Client: How does a binder grip a surface where acidic side chains, which are costly to strip of water, lie beside a hydrophobic patch? My target is a Fic family protein from Corynebacterium, and my binder is a nanobody.

The target sequence is: MNQYCLDVAAVIDLNRSLIRQHFNVIDQSKLEGALAAPLRTWAGQYLYQSPVERAAILLERLTNAHAFLDGNKRTAWICGAVYLEQCGFVLEDVADEEIVEFMIEVAENTLGTEAIADWLIDHLA

The starting nanobody is: QLQLVESGGGLVQAGGSMRLSCAASRNIRFYYFGWHRQAPGKQRELVAKIADGGTYYADSVKGRFTISRDNTKNTVYLQMNSLKVEDTAVYYCAAGPLKDKFSYWGQGTQVTVSS

Predicted complex (target, then binder):
């Protein structure tokens, strides 16, 4: 069973390429927690059973984990898109400005999980 | 915004069967779906729930009702077998993106079970 919704080393490599610095992880435990959260179980059942809900949790936790030296929002956005694609859902091409505005709202906690999920649904191809 | 339209309700004799349909305006894999019912003078109750991760049934219908979905038709179903007079209610299809919160509701379909 996968403990993490995305491969941790792959996410670290992604962030490293985005910020172009080898030393990029400042909190490994929070990174791992954020990548584990969408697959958390209770009583042998997944807490989050919808791919879109899991992606919303991923965006929220990874953005707010502050696990990387830099590029936390960009990494979270790409991870959310990659996770949805692995589940068979493809986000439409969204203008960069709209992505930035959305991820700022996620990072500032002005969107709850339902609002994040609804936003993702509105932008699925 | 998600629109839900129920169909398939009506009059049926006790012991009979009926299938309700809930047509969705968006891909049903995006949402948790539930069937709720409200009998006269009673509070609305969850009957069955479905998502990618599994199904749930209220004890009063377990073994008699089956929730299912057809992704190609964008439709969720409730198959009701061995119907009892006590199953008489308005049945509502409901959905939401979060596991335990239904934000979108259909208008309901009447099911009447006669003895």
């Amino acid at each position: 069973m996968n403990q993490y919704c995305l491969d941790v080393a792959a996410v670290i490599d992604l962030n490293r390429s985005l910020i172009r610095q080898h030393f990029n992880v400042i909190d490994q435990s929070k990174l791992e927690g954020a990548l584990a959260a969408p697959l958390r179980t209770w009583a042998g059942q997944y807490l989050y059973q919808s791919p879109v809900e899991r992606a919303a949790i991923l965006l929220e936790r990874l953005t707010n984990a502050h696990a990387f030296l830099d590029g936390n929002k960009r990494t979270a956005w790409i991870c959310g898109a990659v996770y949805l694609e692995q589940c068979g859902f493809v986000l439409e091409d969204v203008a960069d400005e709209e992505i930035v505005e959305f991820m700022i709202e996620v990072a500032e906690n002005t969107l709850g999980t339902e609002a994040i999920a609804d936003w993702l649904i509105d932008h699925l191809a | 915004q998600l629109q839900l339209v129920e169909s398939g309700g009506g009059l049926v004799q006790a012991g009979g069967s009926m299938r309700l349909s809930c047509a969705a305006s968006r891909n049903i894999r995006f949402y948790y779906f539930g069937w709720h019912r409200q009998a006269p003078g009673k509070q609305r109750e969850l009957v069955a729930k479905i998502a990618d991760g599994g199904t749930y049934y209220a004890d009063s219908v377990k073994g008699r009702f089956t929730i299912s979905r057809d992704n190609t038709k964008n439709t969720v179903y409730l198959q009701m077998n061995s119907l009892k007079v006590e199953d008489t209610a308005v049945y509502y299809c409901a959905a939401g993106p979060l596991k335990d919160k239904f934000s979108y509701w259909g208008q309901g379909t009447q099911v009447t079970v006669s003895s």

Consultant: The structures and outcomes here are all computed, and none is measured. Numbering is sequential along each chain. In the binder's CDR1, R29, F30 and Y31 cover the target's F89, I121 and L124, while R26 pairs with target D122 and Y32 meets target Q49, S50 and E53. CDR3 gathers around target E53 and E114. Each candidate is compared with the reference, the best design so far.

Client: Would A51D hurt how this binder sticks?

Consultant: No, it is predicted to have no real effect. Either residue at this CDR2 position only grazes target Q49. Binder Y104 gains a hydrogen bond to target D118, while binder Y32 loses its packing against Q49. The start remains the reference.

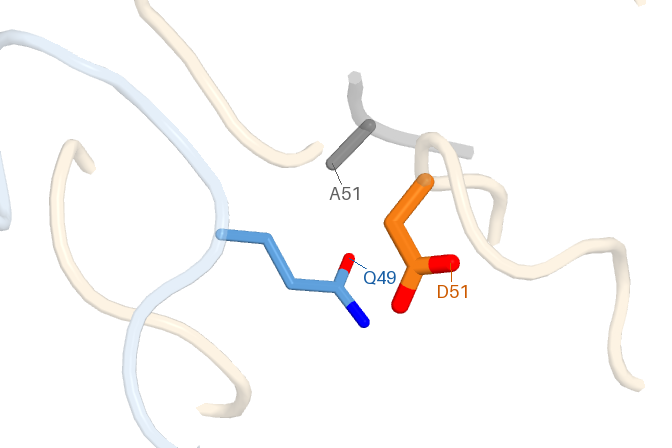
A51D is shown near target Q49, with the old side chain gray, the new one orange and target residues blue. Dashes in these pictures mark polar contacts in a single prediction; the description keeps to bonds found in a majority of the models.

Client: Is L98R a mutation I'd regret ordering?

Consultant: Probably; predicted binding gets far worse. This CDR3 leucine rests against target E53, T113 and E114, and the arginine candidate has no reliable bound position. Nearby acids might seem to invite a positive charge, but leucine's fit may matter more.

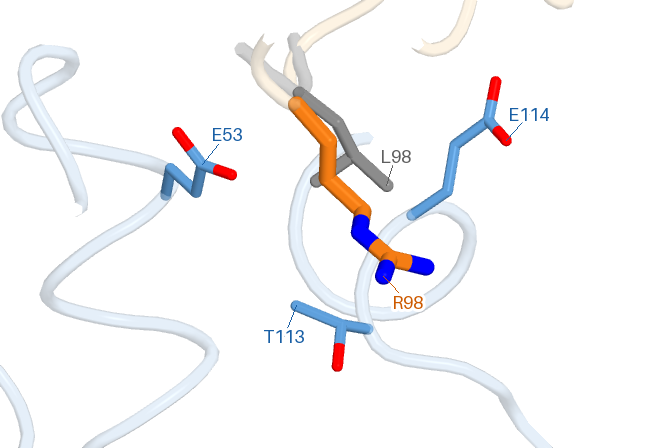
L98R is shown with target E53, T113 and E114.

Client: With R29V, would the binder hold on more firmly?

Consultant: No, far less firmly, by prediction. R29 in CDR1 lies against target F89, and with valine no convincing complex forms. A short, branched side chain may be unable to reach across that ring.

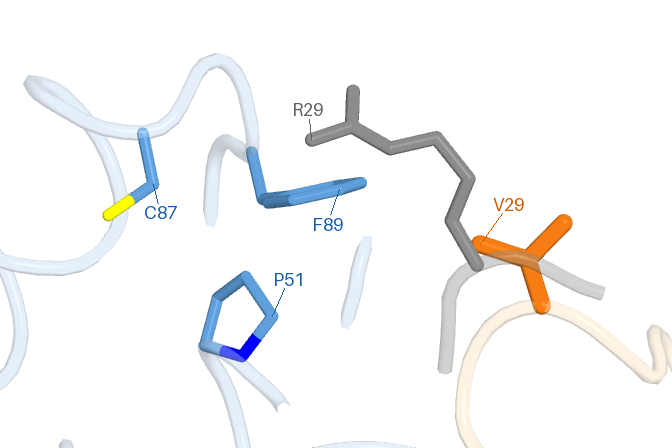
R29V is shown with target P51, C87 and F89.

Client: How does R29S alter recognition of the target?

Consultant: Predicted recognition worsens sharply, and the binder's placement is again uncertain. Serine is polar but lacks arginine's length and charge, so polarity alone seems insufficient beside target F89.

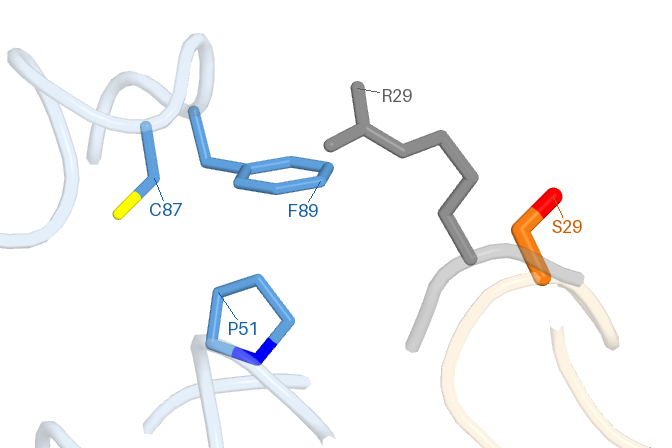
R29S is shown with target P51, C87 and F89.

Client: Would Y32S with K99R hurt binding?

Consultant: Yes, it's predicted to hurt badly. Binder Y32 both packs and hydrogen-bonds around target Q49 and E53, while K99 in CDR3 bonds to E53 through its backbone. The candidate has no dependable pose. Losing the ring is a plausible cause, but the mutations can't be separated.

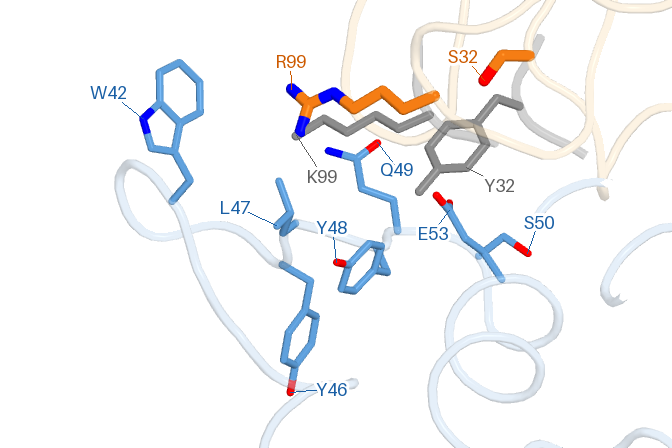
Y32S and K99R are shown with target residues including Q49, S50 and E53.

Client: Would I regret ordering Y32F with K99S?

Consultant: No, predicted binding improves, and this pair becomes the reference. Binder F32 loses tyrosine's hydrogen bonds but still leans on target Q49 and S50. Binder S99 keeps the backbone bond to target E53, adds a side-chain bond to it and touches Q49. Elsewhere, binder Y31 and Y104 gain hydrogen bonds to target D118, although binder R26 leaves target I121 and binder D100 nears the like-charged E53. This comparison alone can't credit either mutation.

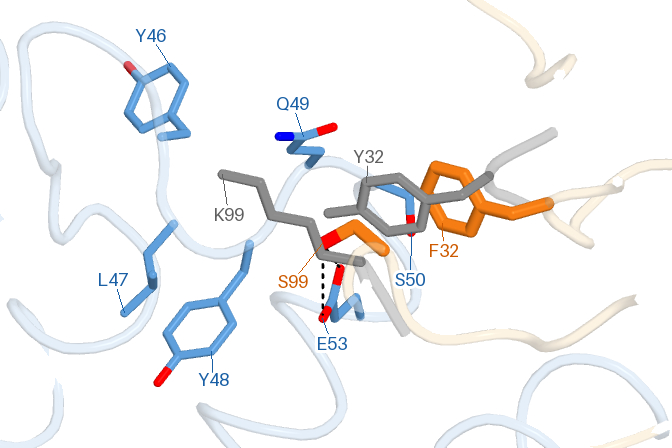
Y32F and K99S are shown with target residues including Q49, S50 and E53.

Client: Would R26G give a firmer hold?

Consultant: No, a weaker one is expected. R26 in CDR1 forms a salt bridge with target D122, whereas glycine makes no lasting contact. The lost charge pair probably explains the decline.

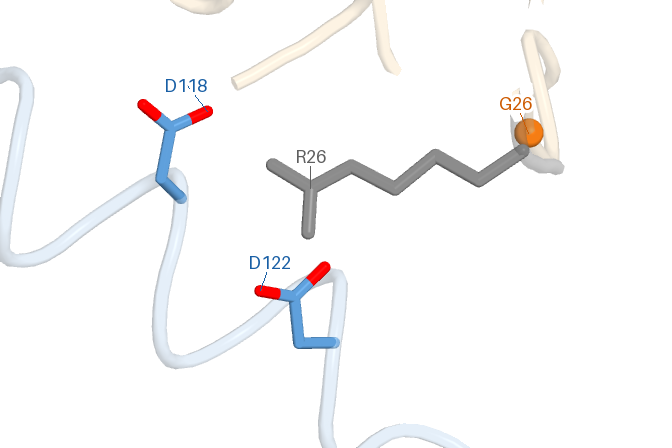
R26G is shown with target D118 and D122.

Client: How do R26E and Y104F together alter recognition?

Consultant: Modelled recognition becomes far worse, with no trustworthy pose. Glutamate would put a negative charge by target D122, and phenylalanine lacks the hydroxyl that links Y104 in CDR3 to target D118. Either could be responsible.

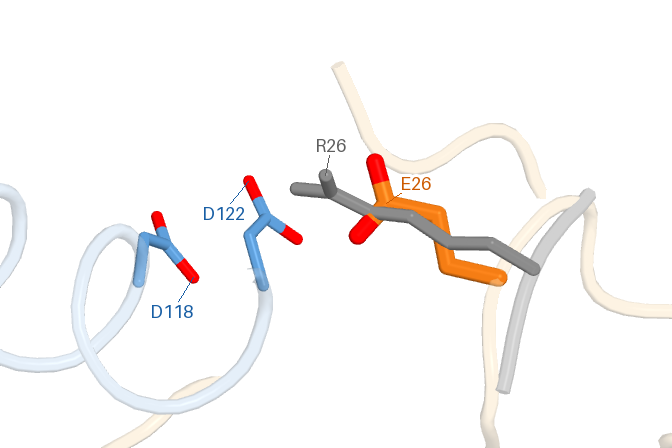
R26E is shown with target D118 and D122, with the candidate laid onto the reference's pose.

Client: Would L98V with S99D hurt how it sticks?

Consultant: Yes, a large loss is predicted, and the binder finds no clear placement. Valine shortens the side chain lying against target E53, T113 and E114. Aspartate replaces a hydrogen-bond donor to E53 with a like charge. Both look unfavorable, though neither is isolated.

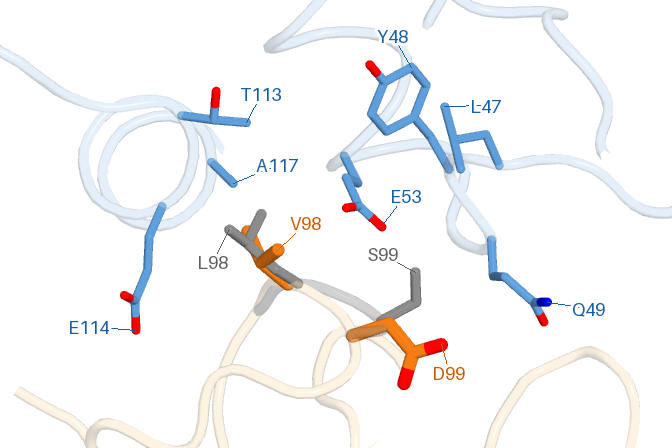
L98V and S99D are shown with target residues including Q49, E53, T113 and E114.

Client: Is F30M something I'd regret ordering?

Consultant: Probably; computed binding gets worse. F30 in CDR1 nestles among target V52, F89, I121 and L124. Methionine keeps most of those partners but trades L124 for target P51. A rigid ring probably fills this hydrophobic patch better than a flexible chain.

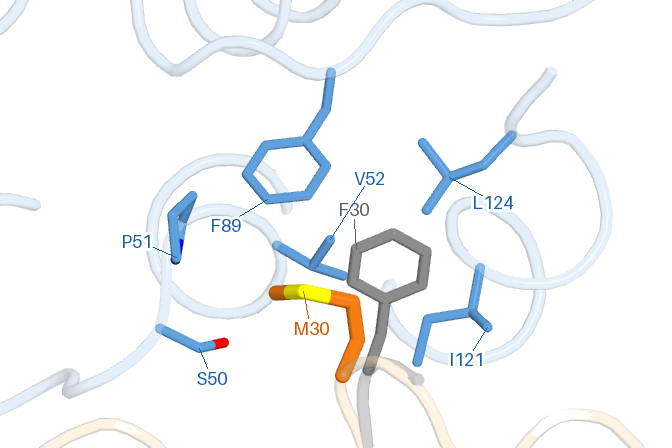
F30M is shown with target S50, P51, V52, F89, I121 and L124.

Client: Would the binder grip more firmly with R29W?

Consultant: No, the predicted grip is far weaker, with no well-defined complex. Tryptophan could in principle stack on target F89, yet it doesn't replace arginine. Given valine and serine too, I infer that the position favors a long, flexible, positive side chain.

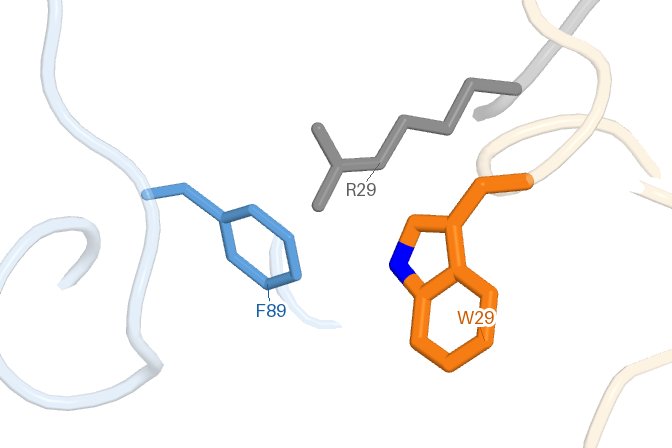
R29W is shown with target F89.

Client: What does K101Y do to recognition?

Consultant: It is expected to worsen greatly. K101 in CDR3 makes a salt bridge with target E114, and the tyrosine candidate can't be placed reliably. A neutral ring presumably can't stand in for that charge.

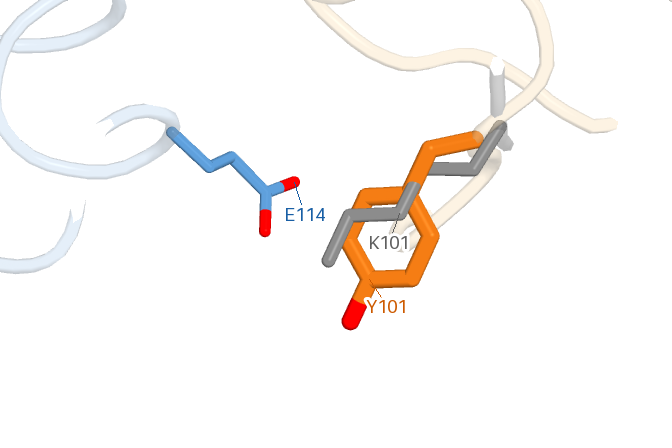
K101Y is shown with target E114.

Client: Would L98H hurt binding?

Consultant: Yes, it's predicted to hurt severely, leaving the pose unresolved. Histidine is flatter and more polar than leucine. Like arginine, it may fit poorly against the nonpolar portions of target E53, T113 and E114.

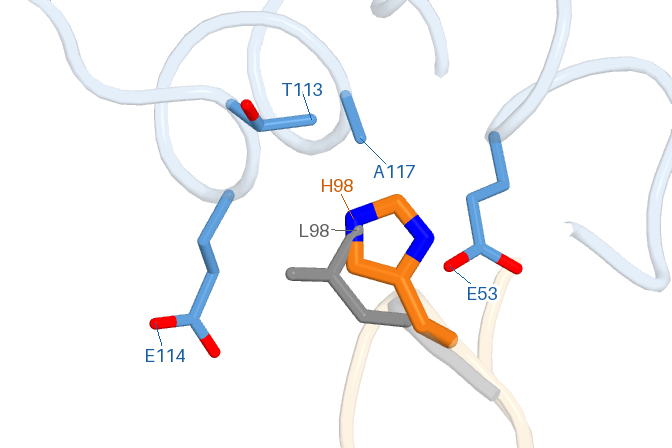
L98H is shown with target E53, T113, E114 and A117, with the candidate laid onto the reference's pose.

Client: Would I regret ordering Y104F alone?

Consultant: Probably; predicted binding is far worse, with no credible pose. Only the hydroxyl that bonds to target D118 is removed, so it appears important in this reference. This mutation could also account for the loss in the pair with R26E, which leaves that glutamate's own effect unknown.

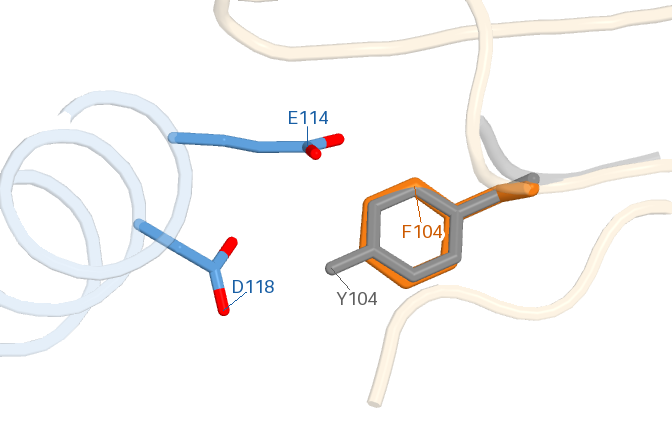
Y104F is shown with target E114 and D118.

Client: With F32Y, would the binder hold on more firmly?

Consultant: Yes, more firmly, by prediction, and this becomes the reference. The restored tyrosine hydrogen-bonds to target E53 and the backbone of target Q49 and S50. That apparently outweighs the contacts lost between binder F30, Y31 and S99 and target V52, D118 and Q49, respectively. Only K99S now differs from the start, so serine earns credit of its own.

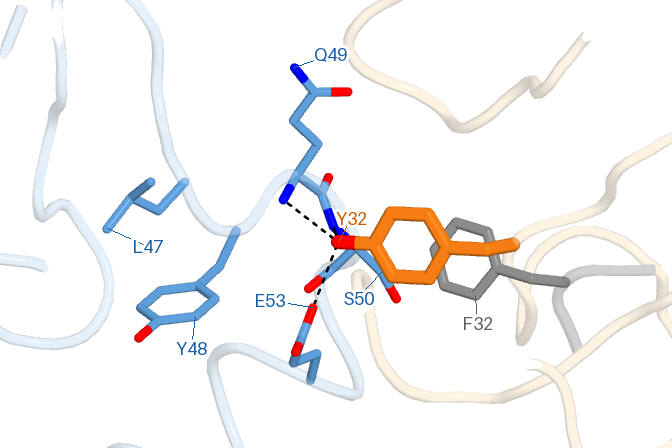
F32Y is shown with target L47, Y48, Q49, S50 and E53.

Client: How does G54Y alter recognition?

Consultant: Predicted recognition improves, and the mutation is carried forward. G54 in CDR2 makes a backbone hydrogen bond to target Q49, whereas tyrosine packs against that residue. Binder Y32 also gains packing and a hydrogen bond with Q49, and binder S99 bonds to the backbone of target L47. The ring may help seat the binder against this target loop.

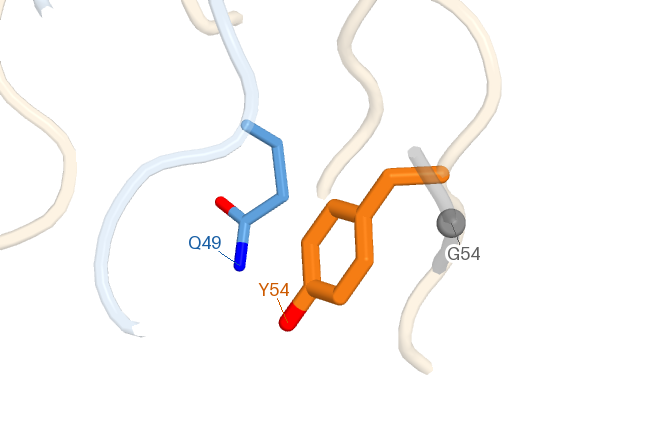
G54Y is shown with target Q49.

Client: Would R29F with Y54S hurt how it sticks?

Consultant: Yes, it's predicted to hurt a great deal. Binder F29 still lies against target F89, and binder S54 hydrogen-bonds to target Q49. Binder Y32 loses its packing and side-chain bond with Q49, while binder Y104 gains a bond to target D118. These shifts don't clearly explain so large a drop, or say which mutation causes it.

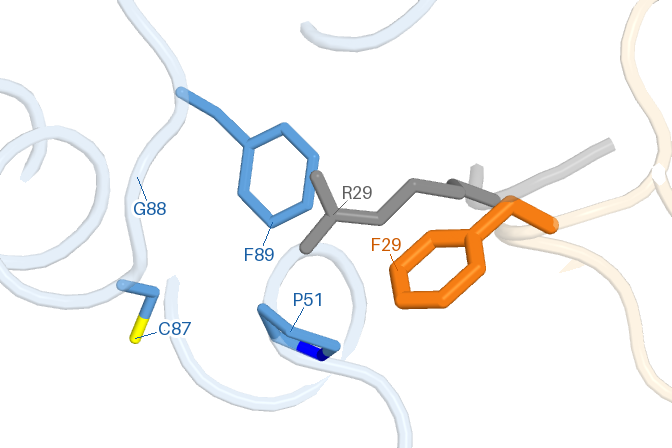
R29F is shown with target P51, C87, G88 and F89.

Client: Is Y104S a mutation I'd regret?

Consultant: Not really; predicted binding is about unchanged, and the reference keeps tyrosine. Binder Y104 now only brushes target D118, and serine makes no stable contact. The contrast with Y104F may reflect the changed reference, or a preference for a hydroxyl-bearing side chain.

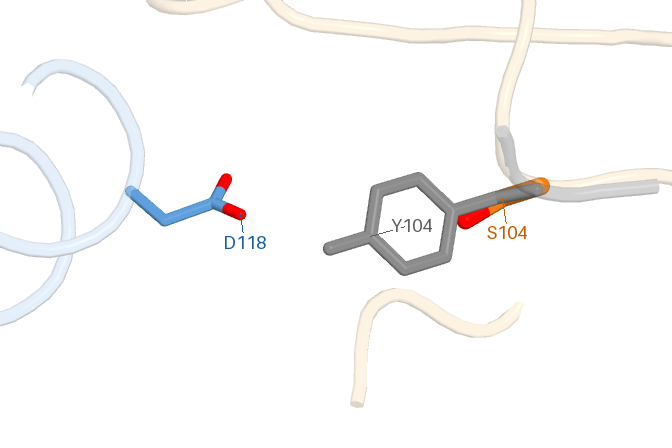
Y104S is shown with target D118.

Client: Would Y31H make the hold firmer?

Consultant: No, the modelled hold is far weaker. Both tyrosine and histidine at this CDR1 position rest on target I121, so the contacts don't explain the loss.

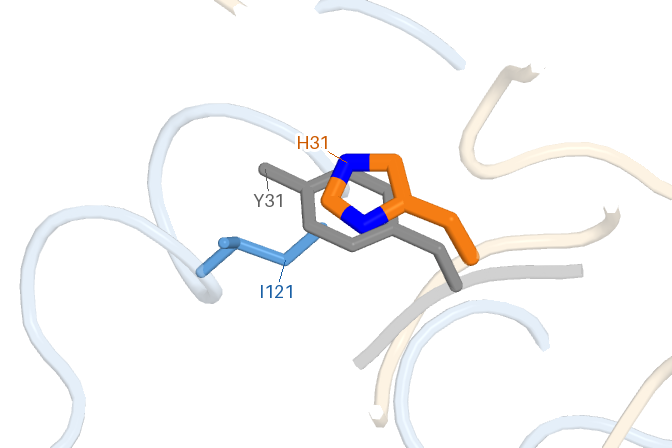
Y31H is shown with target I121.

Client: Which candidate is best overall?

Consultant: The one carrying G54Y and K99S, with Y32 as in the start. It is predicted to bind far better than the starting nanobody, and its interface is modelled with confidence.

Its sequence is: QLQLVESGGGLVQAGGSMRLSCAASRNIRFYYFGWHRQAPGKQRELVAKIADGYTYYADSVKGRFTISRDNTKNTVYLQMNSLKVEDTAVYYCAAGPLSDKFSYWGQGTQVTVSS

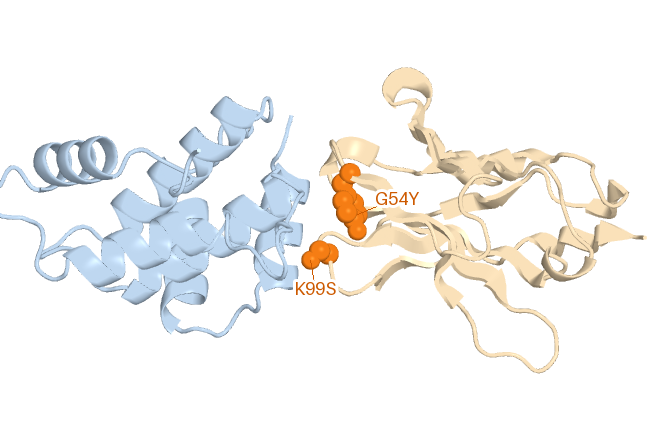
The whole complex is shown with the target pale blue, the binder pale orange and the side chains from G54Y and K99S as orange spheres.

Client: So what does this target want from a binder?

Consultant: At the hydrophobic patch formed by target F89, I121 and L124, the predictions favor the binder's long R29 and the rings of F30 and Y31. Around target Q49 and E53, they favor tyrosine at binder position 32 for packing and hydrogen bonds, another at 54 for packing, and a small hydrogen-bond donor, serine, at 99. The target's acids suit positive partners at particular places, with binder R26 facing D122 and binder K101 facing E114. Binder position 98, however, does best with nonpolar leucine despite its acidic neighbors.

The predictions argue against removing those salt bridges, putting a polar or charged residue at binder position 98, or replacing R29, F30 or Y31, even with a similar side chain. Binder position 51 tolerates aspartate, while 104 is safest left as tyrosine, since its tolerance may depend on the rest of the interface.